# Fitting a nanobody to a Corynebacterium Hsp90 activator homologue

A surface that mixes oily side chains with acidic ones poses a chemical problem: a binder must cover the nonpolar parts without cutting carboxylates off from water and leaving them unpaired. The site on this Corynebacterium target, an Activator of Hsp90 ATPase homologue 1/2-like C-terminal domain-containing protein, had that mixed character. No binding was measured, and all structures and outcomes described here were computational predictions.

Target sequence: MDPATITLTVQLPTTPTRAFRALTRSSQLRQWFGDVLDYDRSLLVFGAGRQLTFISDGTIGQGQVTVFRPPSVLEYSWNNETLRFDLDAEGEETSLTFTNTIHGAEAAVIADAAGPEWEEALDRLRALFIEPPTTVDSGGVE

Starting nanobody: QVQLQESGGGLVQAGGSLRLSCAASGSLFRILYMGWYRQAPGKQREFVAISLPGFTYYAGSVKGRFTISRDNAKNTVYLQMNSLEPEDTAVYYCNVKRFLFSYWGQGTQVTVSA

This is the structural model for those sequences.
């Protein structure tokens, strides 16, 4: 059965190193990846071959990092889906290409439905690198 | 947290009908779809039907015989199963997909006798 893919590209006003950090650090993932995930209980330690555990509302899933090449490539499995991020420097910005691979008889339908959700998530990722308005709290200090 | 309660399974003779229900409760934001999967003895869990906003999708083996429907006010999905055959015998699982996460009910047994 042929897999289905979602492929999305977003331009990030930051370096590949800073973008890669936002893909791999729990404190940043919780700001863009989604509020469905329990970031306090999940095991999200990225490195070559590392096992990942995703926890959400009593559901536990397993994944594994399959490609870890900072700052340019991150790929990991989530059950039988795959999430992949390719980062290319483009001047002072980064072009991020996101690829989600889905399996099953229903894969194409799921991919079409999930695309808008990933677009919104990637928009939130981009927003991490845009200077907030003047009422910003000091949370941007590293 | 997401909780799923299936009902409506049972024993039925070939050619008969059953209607399954699944009531969903808890944190139901960002639902991608609600649907049904099944697992026969000795086989892997397989797709049956899913309901998405504005359309439905069926496995080829059940298309024309099974109908999925939703009551959004009750967060309940139904599976009307007509023209049942012994090959439909399985545990039927309600499924909700929320972004990357799948949530499963406990399952309800459907047994179709010849």
């Amino acid at each position: 059965m042929d897999p289905a893919t979602i492929t999305l590209t977003v331009q990030l006003p930051t370096t590949p190193t800073r973008a890669f950090r936002a893909l791999t650090r729990s404190s940043q993932l919780r700001q863009w990846f989604g509020d469905v995930l329990d970031y306090d209980r999940s095991l999200l330690v990225f490195g070559a071959g590392r096992q990942l555990t995703f926890i959400s509302d009593g559901t536990i899933g397993q994944g594994q990092v399959t490609v870890f090449r900072p700052p340019s490539v991150l790929e990991y499995s989530w059950n039988n889906e795959t999430l992949r991020f390719d980062l290319d420097a483009e001047g002072e910005e980064t072009s991020l290409t996101f690829t989600n691979t889905i399996h099953g008889a229903e894969a194409a339908v799921i991919a079409d439905a999930a695309g808008p959700e990933w677009e919104e998530a990637l928009d939130r990722l981009r927003a991490l690198f845009i200077e907030p308005p003047t009422t910003v709290d000091s949370g941007g200090v590293e | 947290q997401v909780q799923l309660q299936e009902s409506g399974g049972g024993l039925v003779q070939a050619g008969g009908s059953l209607r399954l229900s699944c009531a969903a409760s808890g944190s139901l934001f960002r639902i991608l779809y609600m649907g049904w999967y099944r697992q026969a003895p000795g086989k892997q869990r397989e797709f049956v039907a899913i309901s998405l906003p504005g359309f439905t999708y069926y496995a080829g083996s059940v298309k024309g015989r099974f109908t999925i429907s939703r009551d959004n006010a009750k967060n309940t999905v139904y599976l009307q199963m007509n023209s049942l055959e012994p090959e439909d015998t399985a545990v039927y699982y309600c499924n909700v997909k929320r972004f990357l996460f799948s949530y499963w009910g406990q399952g309800t047994q459907v047994t179709v006798s010849a």

Numbering runs sequentially along each chain and follows no antibody scheme. The target offered a nonpolar patch formed by F33, V36, W78, L83 and W118, and a helical face bearing V109, I110, A113 and A114. Its acids D35, D57, E81, E106, E117 and E120 lay around them. The nanobody's CDR3 loop met the patch, while CDR1, CDR2 and part of the framework met the helix.

All replacements were in the nanobody. Each variant was built on and compared with the template, meaning the best design up to that point.

## L32Q/L100P/F101Y

The L32Q/L100P/F101Y variant ranked far worse, and no reliable pose emerged. Binder L32 had rested on target A113 and A114, while L100 and F101 covered the patch. L100 also made a backbone hydrogen bond to target W78. Proline lacks an amide hydrogen and constrains a loop, and the other replacements added polarity at nonpolar contacts, so any of them could have contributed.

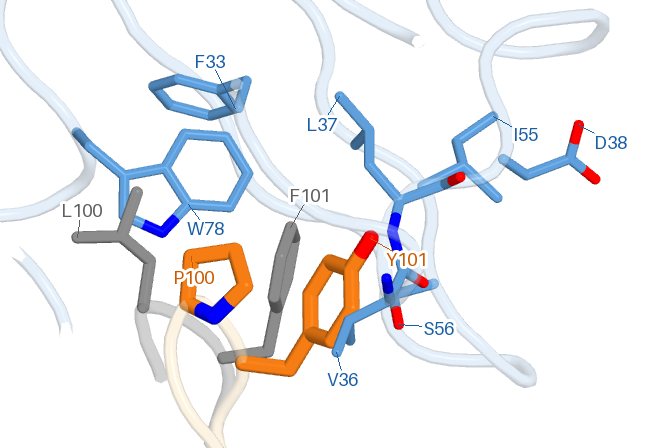
F101Y and L100P, overlaid on the earlier pose near target F33, V36 and W78, with old side chains gray, new ones orange and target residues blue. Dashes in these pictures mark polar contacts in a single prediction; the description keeps to bonds found in a majority of the models.

## Y57F/F99M

Y57F/F99M was predicted to bind far worse. Binder Y57 had hydrogen-bonded to the backbone of target A105, and binder F99 had lain against target E117 and W118. The variant lacked both the tyrosine hydroxyl and the flat ring at 99, but without a trustworthy pose their effects could not be separated.

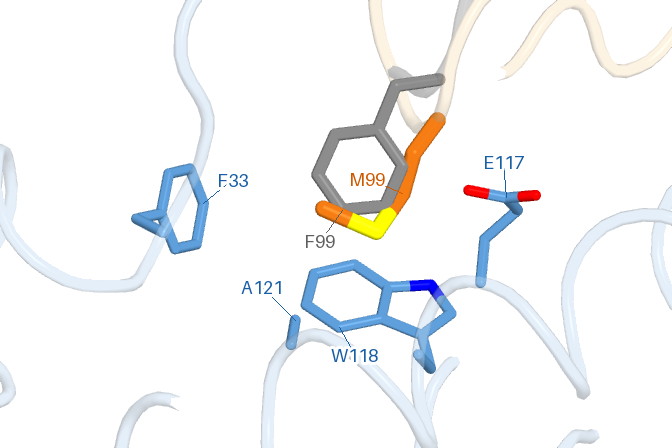
F99M beside target F33, E117, W118 and A121.

## L32F/L100F/Y103E

With L32F/L100F/Y103E, the design ranked far worse and could not be placed confidently. Phenylalanines may have crowded the spaces that the binder's leucines filled on the helix and in the patch. Binder Y103 had hydrogen-bonded to target S56 and leaned on T59; glutamate would put a negative charge near target D57.

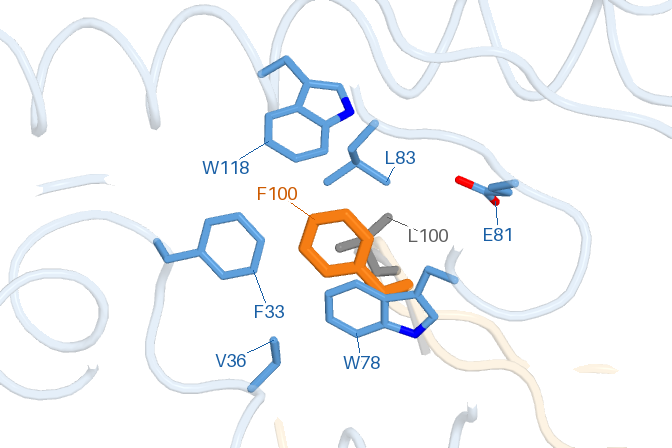
L100F among target F33, W78, L83 and W118.

## Y33H

Y33H alone ranked far worse, leaving the binding mode uncertain. Binder Y33 had packed against target I110. Histidine is smaller and more polar, so it probably made a poorer cover for that branched hydrocarbon.

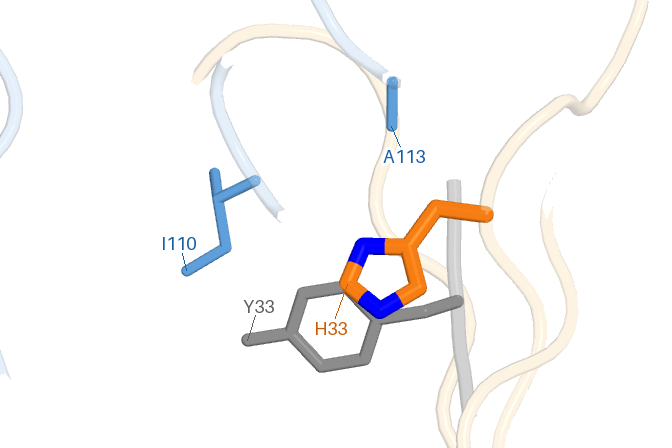
Y33H near target I110 and A113.

## R30W/Y33W

The R30W/Y33W variant was predicted to bind worse. Binder R30 had formed salt bridges with target D35 and E117, whereas W30 lay against target F33, V36, E117 and W118. Binder W33 spread over target E106, V109 and I110. Among other shifts, the bridge from binder K97 to target E81 disappeared. The added nonpolar contact apparently did not repay the lost charge pairing.

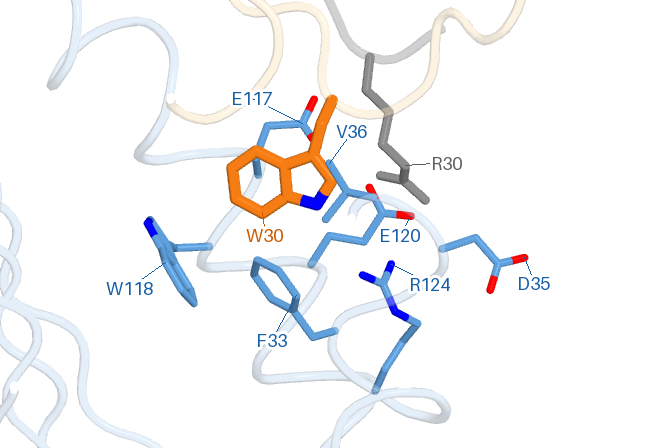
R30W with target D35, V36, E117 and W118.

## R98I/F101L

R98I/F101L ranked far worse and gave no dependable structure of the complex. Binder R98 had touched target V36 and paired with D57, while binder F101 had reached target V36, L37, F54, S56 and W78. Isoleucine could not keep the charge pair and leucine reshaped the contact with the patch, but neither was tested alone.

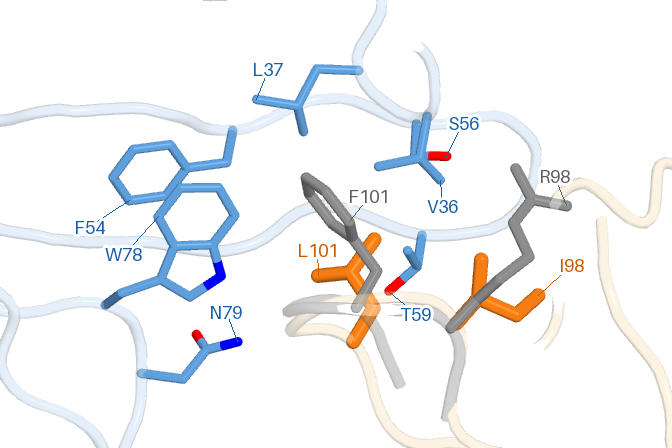
F101L and R98I near target V36, L37, F54, S56 and W78.

## R30G

Predicted binding was far worse with R30G. Where the binder's arginine had bridged to target D35 and E117, glycine only grazed E117. The result suggested that a positive side chain was valuable among these acids, although glycine may also have loosened CDR1.

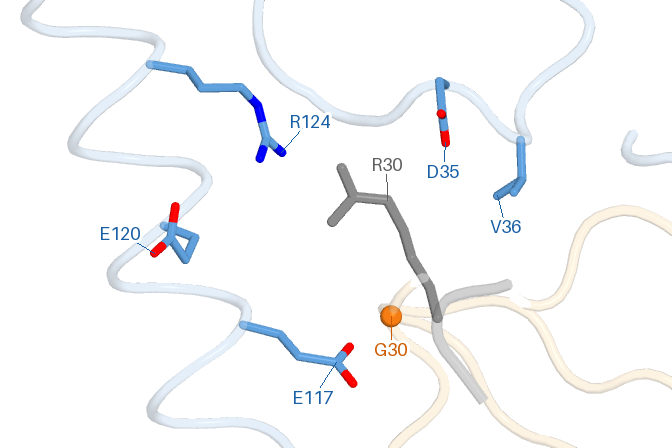
R30G facing target D35, E117, E120 and R124.

## Y57A/S102I

Y57A/S102I ranked about the same, and the template was retained. Binder A57 only brushed target V109, giving up the tyrosine's hydrogen bond and its packing on E106. Binder I102 scarcely reached target T59, to which S102 had made a backbone hydrogen bond, and binder L100 lost its bond to target W78. The contacts did not explain why these losses cost so little.

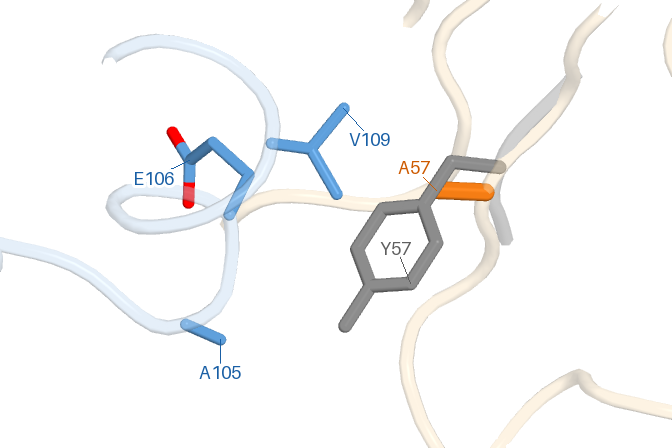
Y57A beside target A105, E106 and V109.

## R30K/F101I

R30K/F101I left the ranking essentially unchanged and was not carried forward. Binder K30 formed salt bridges with target E117 and E120, so lysine preserved charge pairing with a partly different set of acids. Binder I101 kept target V36, S56 and W78 but no longer reached L37 or F54. Each replacement might have been neutral, or their effects might have cancelled.

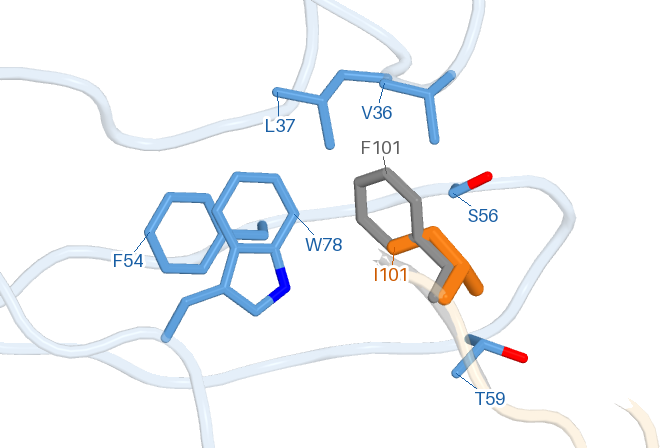
F101I among target V36, L37, F54, S56 and W78.

## Y57F/S102Q

Y57F/S102Q was predicted to bind better and became the template. Binder F57 gave up the hydrogen bond to target A105 but packed on A105, E106 and V109. Binder Q102 kept the backbone bond to target T59, which needs no particular side chain. The hydroxyl at 57 was evidently dispensable, pointing to F99M as the likelier cause of the earlier Y57F/F99M result. The gain here could not be assigned to either replacement.

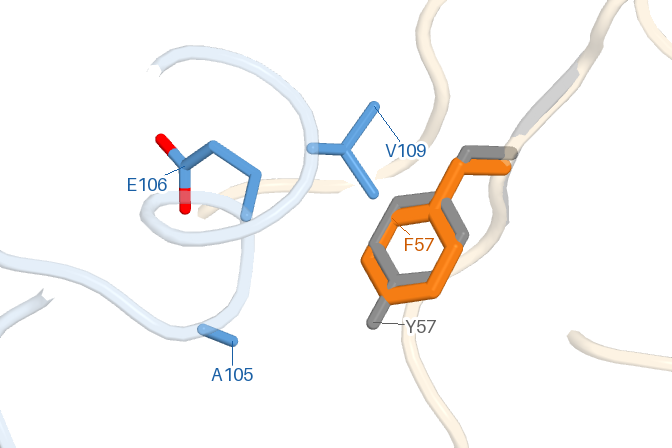
Y57F against target A105, E106 and V109.

## S27K/F57L

S27K/F57L ranked far worse, with no convincing pose. Binder S27 had made only glancing contact with target D57, and binder F57 had lain along the helix. A lysine near an aspartate looks attractive, and even alanine had been tolerated at binder position 57, so the contacts offered no clear explanation.

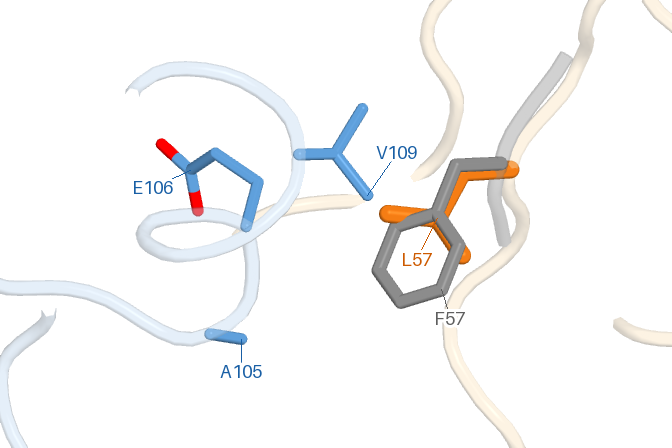
F57L near target A105, E106 and V109.

## L52E/F57I/L100I

The L52E/F57I/L100I variant ranked worse, and it bound in a different modelled pose. Binder positions 52 and 57 left target V109: E52 skimmed target G58 and T59, and I57 rested on G58. Binder I100 retained target F33 and W118 and gained L37, but lost W78 and L83. A carboxylate would be poorly suited to the nonpolar helical face and may have driven the move.

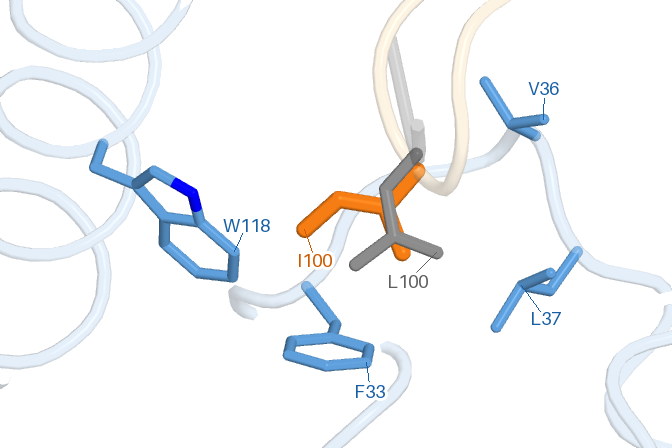
L100I near target F33, V36, L37 and W118, with the old binder overlaid on the new pose.

## F57L/R98K/F101Y

For F57L/R98K/F101Y, predicted binding was far worse and the pose was unresolved. Modest-looking replacements altered the binder's packing on target V109, its salt bridge to D57 and its contact with the patch all at once. F57L and F101Y had each appeared in another poorly ranked variant, but never in isolation.

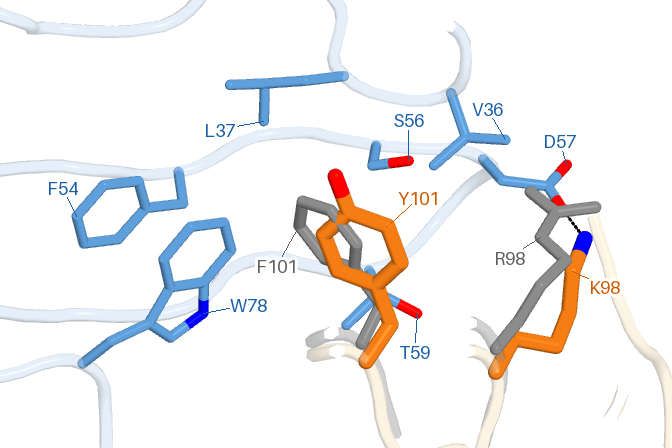
F101Y and R98K near target V36, F54, D57 and W78.

## R98K

R98K by itself ranked worse. Lysine still touched target V36 but lost the salt bridge to D57, and binder Q102 lost its backbone bond to target T59. Despite having the same charge, lysine lacks arginine's broad guanidinium group and may have supported the loop differently. The smaller drop suggested that F57L, F101Y or both had added to the preceding variant's decline.

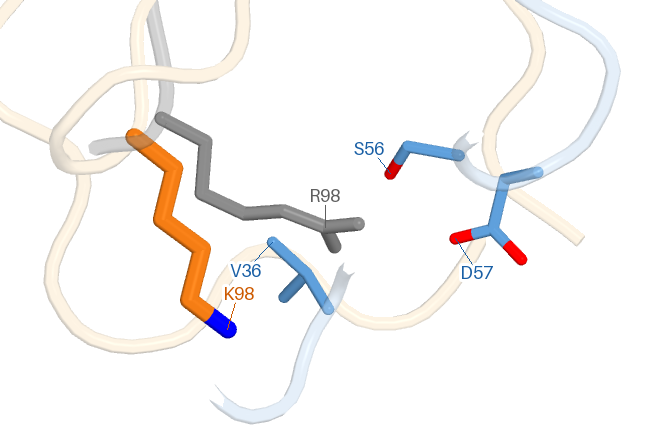
R98K beside target V36, S56 and D57.

## F101I

On its own, F101I was predicted to bind better, and it was adopted into the template. Isoleucine kept target V36, S56 and W78 while releasing L37, F54 and T59, and binder Y103 gained contact with target G58. A compact, branched side chain may have let CDR3 settle more comfortably. Binder R98 also lost its bridge to target D57, so the loss of that bridge probably did not fully explain the R98K result.

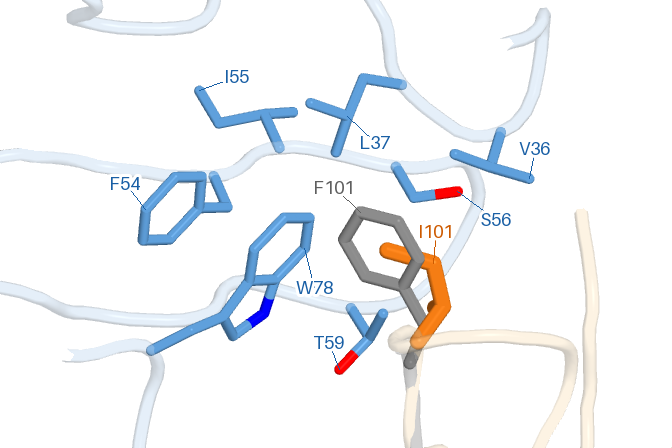
F101I with target V36, L37, F54, S56 and W78.

## I101G/Y103H

I101G/Y103H ranked far worse and yielded no credible pose. Glycine removed the side chain that had met target V36, S56 and W78, and it would make CDR3 more flexible. Histidine replaced a tyrosine that had hydrogen-bonded to the backbone of target D57 and covered G58 and T59. Either replacement could have unsettled the loop.

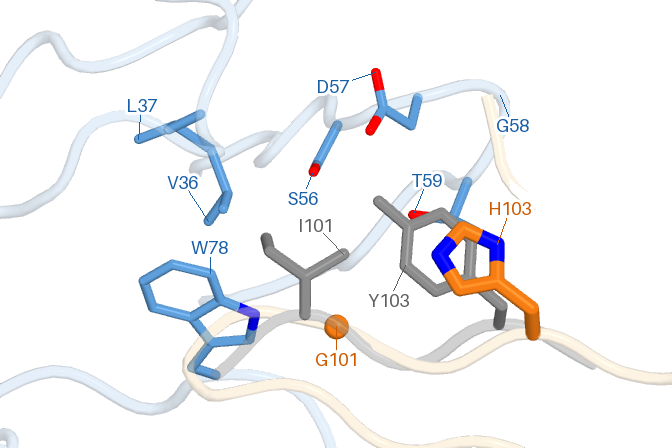
I101G and Y103H near target V36, S56, D57, T59 and W78.

## L52F/F55S/L100I

L52F/F55S/L100I ranked better and became the new template. Binder L52 had touched only target V109, whereas F52 extended across V109, I110 and A113. Binder S55 gave up the contact F55 had made with V109, and nearby I50 gained target E106 and I110. Binder I100 kept target F33, W78, L83 and W118 and added E81, although binder I101 lost V36. Better coverage of the helix was a plausible reason for the gain, but no replacement was isolated.

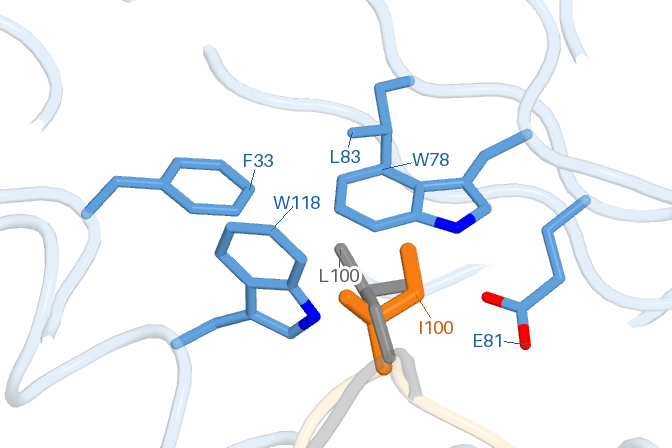
L100I among target F33, W78, E81, L83 and W118.

## L32T/Y33E/R98H

L32T/Y33E/R98H was predicted to bind far worse, and its placement was unreliable. Threonine reduced the nonpolar surface available to target A113 and A114, and glutamate put a charge where binder Y33 had covered target I110. Binder R98 had by then only light contact with target D35, V36 and S56. The CDR1 replacements were therefore the more obvious suspects, though unproven.

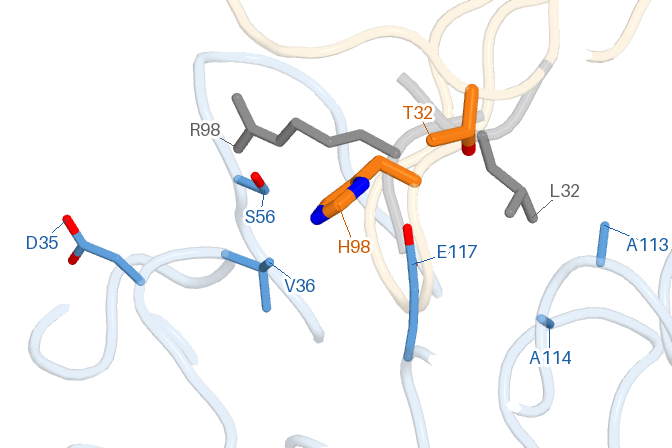
R98H and L32T, overlaid on the earlier pose near target D35, V36, S56, A113 and A114.

## What the predictions favored

The best design carried L52F/F55S/Y57F/L100I/F101I/S102Q. It ranked far better than the starting nanobody, and its interface was predicted with confidence.

Final nanobody: QVQLQESGGGLVQAGGSLRLSCAASGSLFRILYMGWYRQAPGKQREFVAISFPGSTFYAGSVKGRFTISRDNAKNTVYLQMNSLEPEDTAVYYCNVKRFIIQYWGQGTQVTVSA

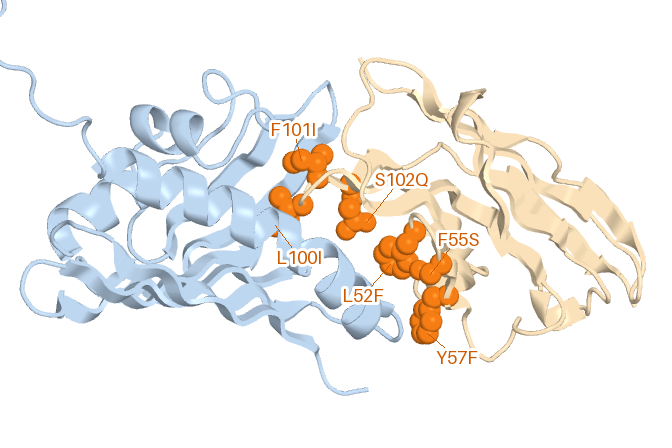
The final complex, with the target pale blue, the binder pale orange and the side chains that differ from the start as orange spheres.

At the target's nonpolar patch, the predictions favored an aromatic residue at binder position 99 against F33, V36, E117 and W118, followed by branched aliphatic residues at 100 and 101 against W78 and its neighbors. Along the target's helix, they favored nonpolar cover from binder L32, Y33, I50, F52 and F57, while position 55 could be small and polar.

The surrounding acids were best served by polar partners: binder R30 paired with target E120, K97 with E81, and Y37 hydrogen-bonded to E106. Lysine appeared workable at binder position 30, but arginine was preferred at 98 even though its salt bridge did not persist. Binder Q102 and Y103 held the edge of the site at target T59.

The clearest replacements to avoid were R30G, Y33H and R98K, each of which ranked lower on its own. Combined replacements gave weaker warnings against acids at binder positions 33, 52 and 103, methionine at 99, proline or phenylalanine at 100, and tyrosine or glycine at 101. Overall, the predictions favored well-fitted nonpolar side chains over the patch and helix, with positive charges beside the acids at their rim.